A lone glutamate provided the only charged side chain at this site, amid small, polar and hydrophobic residues on the strands, loops and a helix of an HMA domain-containing protein from an unclassified Bacillus. The binder was a nanobody, numbered here sequentially along its chain. All structures and effects on binding came from computation, not experiment.

Target sequence: MQTAAISLKHVITESSIQNLEKYLSGQEGIERALLDIKKGEMIINYNNEVITLSQILSLIEHQGLCIS

Starting nanobody: QVQLVESGGGLVQTGGSLRLSCAASGRTSSLDAMGWFRQAPGKEREFVSSITRNGAIKFYANSVKGRFTISRDNAKNTVYLQMNSLKAEDTAVYYCAAARVLDDNPGNEYAYDYWGQGTQVTVSS

Computed backbone of the complex, before any changes:
Amino acid sequence: MQTAAISLKHVITESSIQNLEKYLSGQEGIERALLDIKKGEMIINYNNEVITLSQILSLIEHQGLCIS
Amino acid sequence: QVQLVESGGGLVQTGGSLRLSCAASGRTSSLDAMGWFRQAPGKEREFVSSITRNGAIKFYANSVKGRFTISRDNAKNTVYLQMNSLKAEDTAVYYCAAARVLDDNPGNEYAYDYWGQGTQVTVSS
Repeated sequence: MQTAAISLKHVITESSIQNLEKYLSGQEGIERALLDIKKGEMIINYNNEVITLSQILSLIEHQGLCIS
Repeated sequence: QVQLVESGGGLVQTGGSLRLSCAASGRTSSLDAMGWFRQAPGKEREFVSSITRNGAIKFYANSVKGRFTISRDNAKNTVYLQMNSLKAEDTAVYYCAAARVLDDNPGNEYAYDYWGQGTQVTVSS
């Protein structure tokens, strides 16, 4: 299990944030996903034996967010 | 060639804090990531934390999340590890490490090209 704190560029609405958190938390290998709005960071607890960082970054970008 | 020099280790009581520094010199522009591993006596070296060159992605082992914070100062080519709420289990030699290429697994010690000599952290009750 590892934790990644991923800085995002311009973050959109709060409703989009809740949908993103729910979507990521539903992926196999992701235990928890939480957006820290004040820091502009997505905090992801994941099993790196099940899901890779590259896959997580792709999931975030497919939801329309830009990683810094 | 890159050289890494750790500082800030020492003796601290349980619940205390320490701040480790790792200064990088040499061809530092080639580094994609820098971070920290630790090794306690009789144990295998384990991943603690790492940070990407632009600081956009930070990684933490589950054992230290919420207590340790990694940061970097690119002007000084220095990475910091702020260690709070220290426990006896945090006692170890802490090694700075740097990688030319970011690995998908930040805990893969074989992906790190450069290593410091280590700094001792001792947490006493």

At the outset, the nanobody's A56 and K58 in CDR2, and Y60 in the framework, made backbone hydrogen bonds to the target's S7, A5 and T3, like a strand joining a sheet. From CDR3, residues D104 to P106 reached the target's Q2, N48 and S54.

## Step 1: D104I

In simulations, the D104I variant was predicted to bind far less favorably than the starting design. The aspartate had hydrogen-bonded to the backbone and side chain of the target's S54. The variant had no reliable pose, but a hydrophobic side chain probably suited this polar spot poorly.

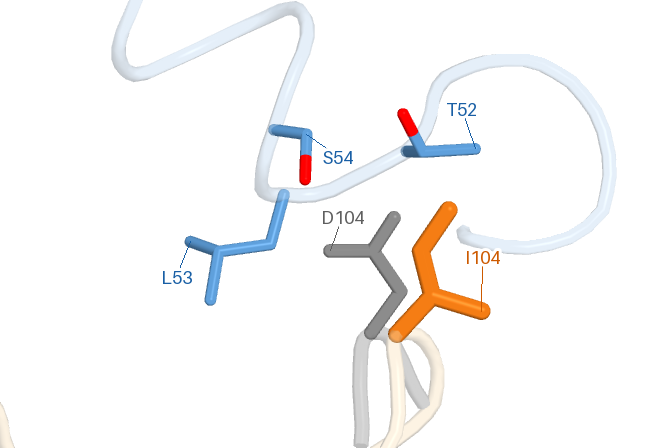
D104I (old side chain gray, new orange) is laid onto the earlier pose beside the target's T52, L53 and S54 (blue). Each close-up shows one of several predicted models, with close polar atoms joined by dashes; the text follows the consensus of the predictions, so the two can differ.

## Step 2: G107T

Were the binder to take on G107T, essentially no change in binding would be expected. This CDR3 glycine only grazed the target's Q2. Threonine packed against it, to no evident benefit, and the starting sequence remained the working design.

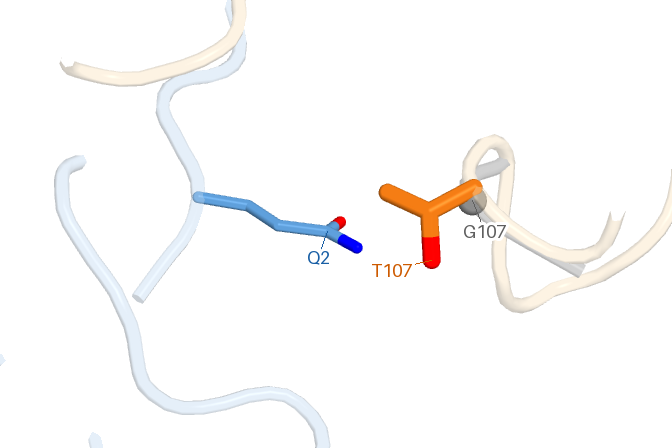
G107T is shown with the target's Q2.

## Step 3: A56S

Introduced into CDR2, A56S was a neutral change for predicted binding and was not kept. Like alanine, serine made the backbone bond to the target's S7 and rested against its S68. The hydroxyl found no new partner.

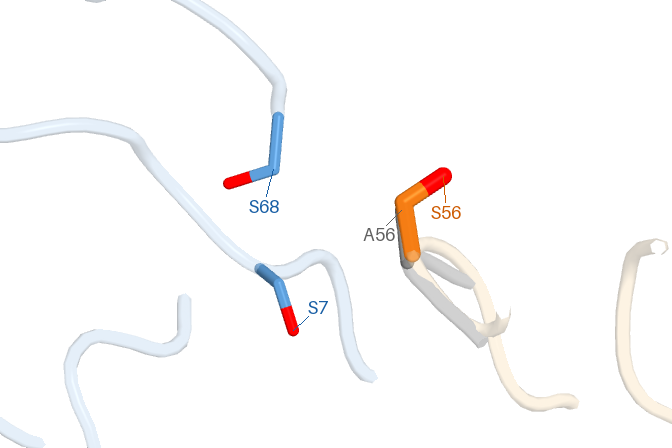
A56S is shown with the target's S7 and S68.

## Step 4: N105L

The modelled N105L variant bound much less favorably than the working design. The asparagine had hydrogen-bonded to the target's Q2 and N48. Leucine cannot pair with those amides, a plausible cause, although the variant's placement was too uncertain to confirm it.

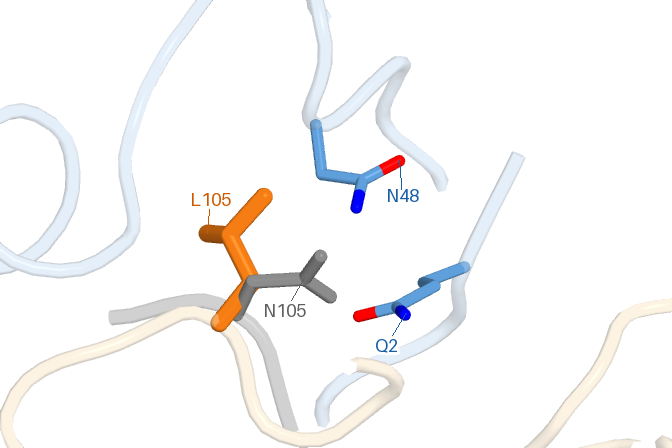
N105L is laid onto the earlier pose beside the target's Q2 and N48.

## Step 5: G107L

With G107L, the expected result was no real change in binding, so glycine stayed. Leucine merely brushed the target's Q2, as glycine had. The binder's N105 lost its hydrogen bond to Q2, suggesting that this bond was dispensable.

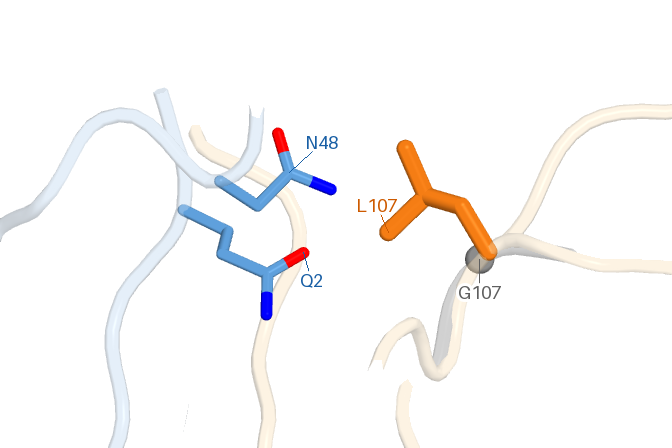
G107L is shown with the target's Q2 and N48.

## Step 6: P106L

P106L was a setback for predicted binding. Leucine lay against the target's Q2 just as proline had, and the binder's N105 again let go of Q2. Since that loss had been harmless in step 5, the contacts did not explain the result. Proline's rigidity may have helped shape CDR3.

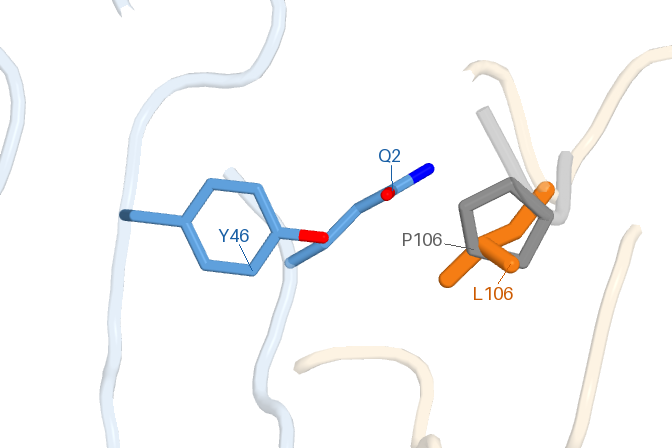
P106L is shown with the target's Q2 and Y46.

## Step 7: I57N

In simulations, the I57N variant was predicted to bind less favorably than the working design. This CDR2 isoleucine had packed against the target's I6 and L57. The variant could not be placed with confidence, but an amide would presumably be a poor partner for those hydrocarbon side chains.

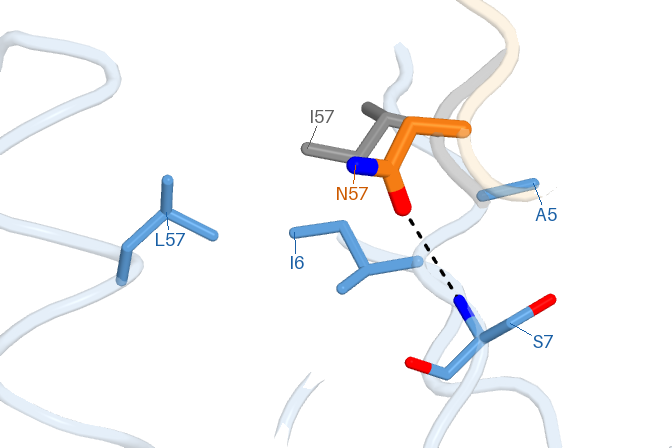
I57N is shown with the target's A5, I6, S7 and L57.

## Step 8: D104L

Were the binder to carry D104L, a large loss of binding would be expected. Like isoleucine, leucine offered nothing polar to the target's S54 and gave no dependable pose. The shared outcome pointed to hydrophobic character more than to the position of the branch.

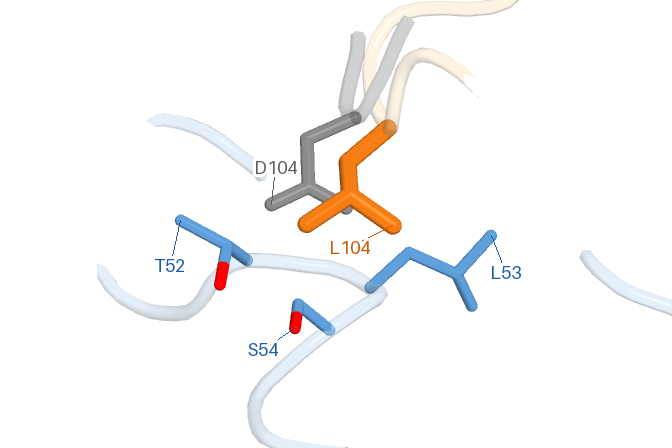
D104L is shown with the target's T52, L53 and S54.

## Step 9: F59Y

Introduced into CDR2, F59Y was a severe setback for predicted binding. Phenylalanine had sat against the target's A4 and L53. The variant's pose was unresolved, but the added hydroxyl may have been too bulky or too polar for this hydrophobic patch.

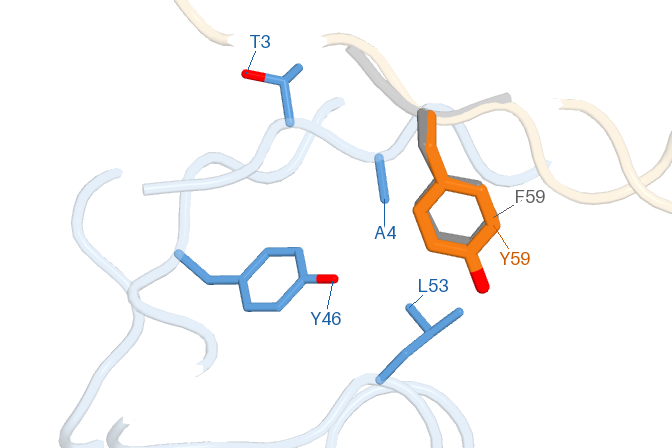
F59Y is shown with the target's T3, A4, Y46 and L53.

## Step 10: K58R

The modelled K58R variant bound more favorably and became the working design. Lysine had supplied a backbone bond to the target's A5 and a salt bridge to its glutamate, E41. Arginine kept both, while also packing against A5 and hydrogen-bonding to S7. Its longer reach and broad guanidinium group apparently let it serve E41 and S7 at once.

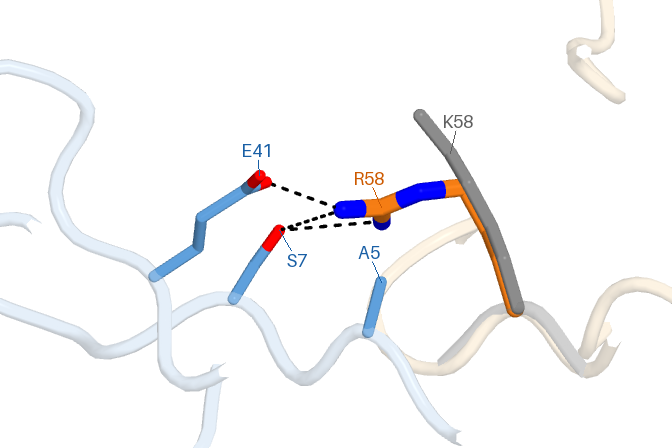
K58R is shown with the target's A5, S7 and E41.

## Step 11: R58F

With R58F, the expected result was a steep loss of binding relative to the new working design. No trustworthy pose emerged. A phenyl ring can neither balance the charge of the target's E41 nor replace arginine's hydrogen bond to S7, which likely accounted for the drop.

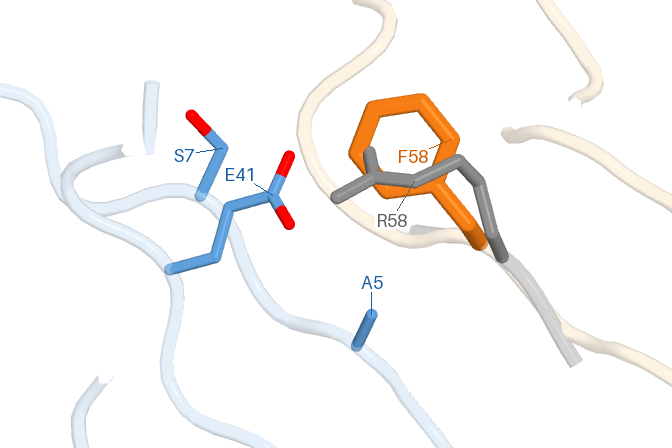
R58F is shown with the target's A5, S7 and E41.

## Step 12: R58Y

R58Y was a major setback for predicted binding, so arginine stayed. The pose was again uncertain. Tyrosine can donate a hydrogen bond but is uncharged, so the aromatic substitutions together suggested a need for a flexible, positive side chain opposite the target's E41.

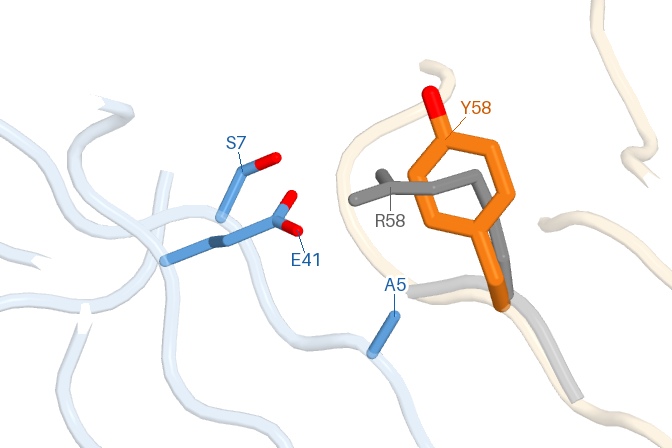
R58Y is laid onto the earlier pose beside the target's A5, S7 and E41.

## Step 13: G55Y

In simulations, the G55Y variant was predicted to bind far less favorably than the working design. This CDR2 glycine had made only glancing contact with the target's S7, and the variant had no credible pose. The contacts offered no explanation, though the loop may have needed glycine's small size or backbone freedom.

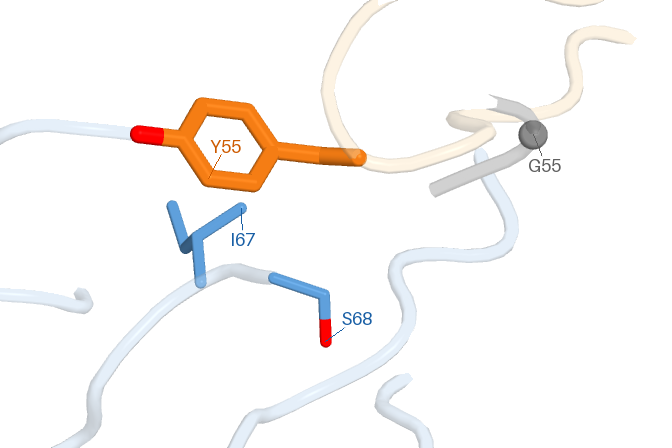
G55Y is laid onto the earlier pose beside the target's I67 and S68.

## Step 14: A56V

Were the binder to take on A56V, a large loss of binding would be expected. Valine kept the backbone bond to the target's S7 and packed against S7 as well as S68. However, the binder's N54 lost a hydrogen bond it had been making to the S68 backbone. Since serine had been tolerated, valine's branching probably crowded the loop.

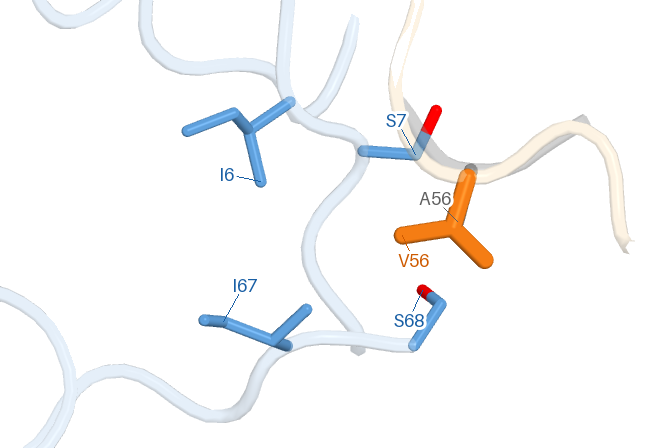
A56V is shown with the target's I6, S7, I67 and S68.

## Step 15: F59L

Introduced into CDR2, F59L was an improvement for predicted binding and joined K58R in the working design. Leucine covered the target's A4 and L53, as phenylalanine had, but the surroundings shifted. The binder's I57 traded the target's I6 for L53, and framework residue N62 gained packing and a backbone bond with the target's M1. Meanwhile, N105 and P106 in CDR3 lost their contacts with Q2.

The smaller side chain may have let the paired strands settle and extend toward the target's N-terminus. That reading also fitted the poor result with the larger tyrosine.

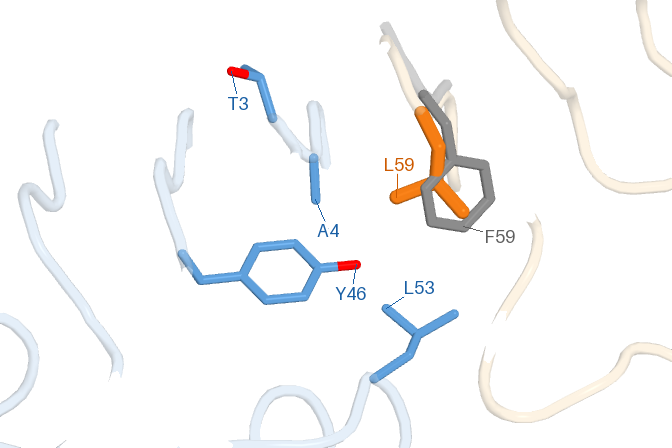
F59L is shown with the target's T3, A4, Y46 and L53.

## Step 16: D104E

The modelled D104E variant bound about as favorably as the working design and was not retained. Glutamate preserved the packing that aspartate now made against the target's T52, but exchanged the S54 hydrogen bonds for a backbone bond to L53. The binder's P106 also came to rest on L53. Given the isoleucine and leucine results, an acidic or polar side chain seemed to matter more than the particular bonds to S54.

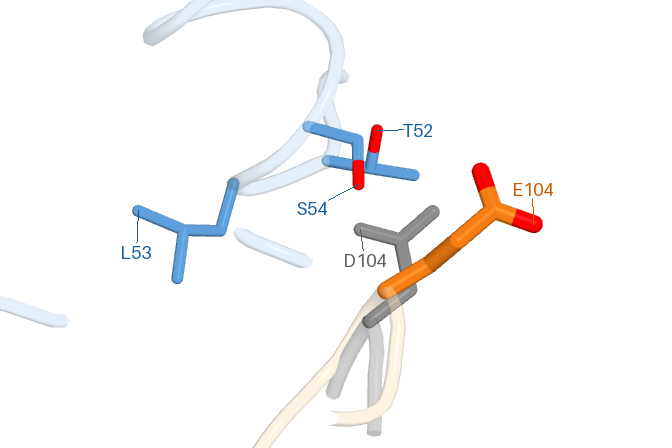
D104E is shown with the target's T52, L53 and S54.

## Step 17: A56S

With A56S, now alongside K58R/F59L, the expected result was again no appreciable change in binding. Serine reproduced alanine's backbone bond to the target's S7 and its packing against S68. Either small side chain appeared to fit, and alanine stayed.

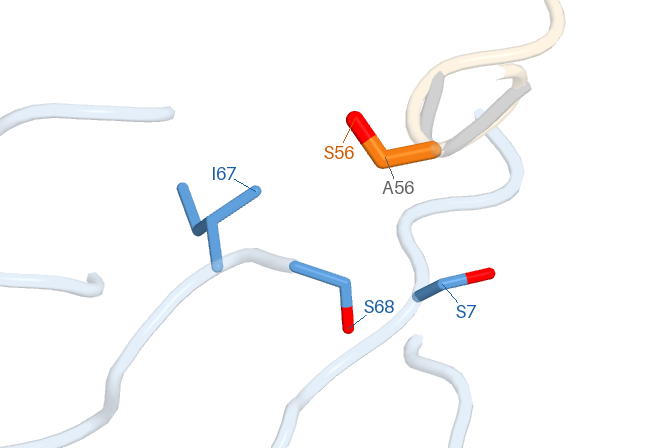
A56S is shown with the target's S7, I67 and S68.

## What the target wanted

The best design was K58R/F59L. It was predicted to bind far better than the starting nanobody, with moderate confidence in the modelled interface.

Final nanobody: QVQLVESGGGLVQTGGSLRLSCAASGRTSSLDAMGWFRQAPGKEREFVSSITRNGAIRLYANSVKGRFTISRDNAKNTVYLQMNSLKAEDTAVYYCAAARVLDDNPGNEYAYDYWGQGTQVTVSS

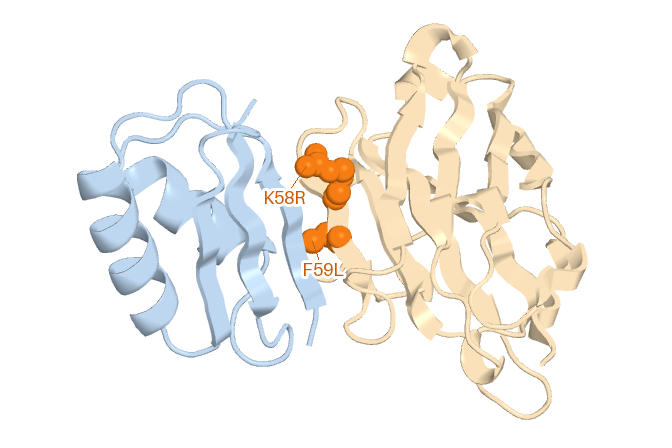
The final complex is shown with the target pale blue, the binder pale orange and the substituted side chains, R58 and L59, as orange spheres.

The predictions favored a binder that paired its backbone with the target's first strand and N-terminus, through positions 56, 58, 60 and 62. Along that stretch, they preferred a small, unbranched residue at 56, a hydrophobic one at 57 facing the target's L53 and L57, arginine at 58 reaching its E41 and S7, and leucine at 59 over its A4 and L53. In CDR3, they favored an acidic residue at 104, near the target's T52 to S54, while 107 was indifferent to the substitutions tried.

The same predictions argued against tyrosine in place of G55, valine at 56, asparagine at 57, aromatic rings at 58, tyrosine at 59 and hydrophobic side chains at 104. Leucine was also disfavored at 105 and 106, although both were tested before F59L moved them off the target's Q2.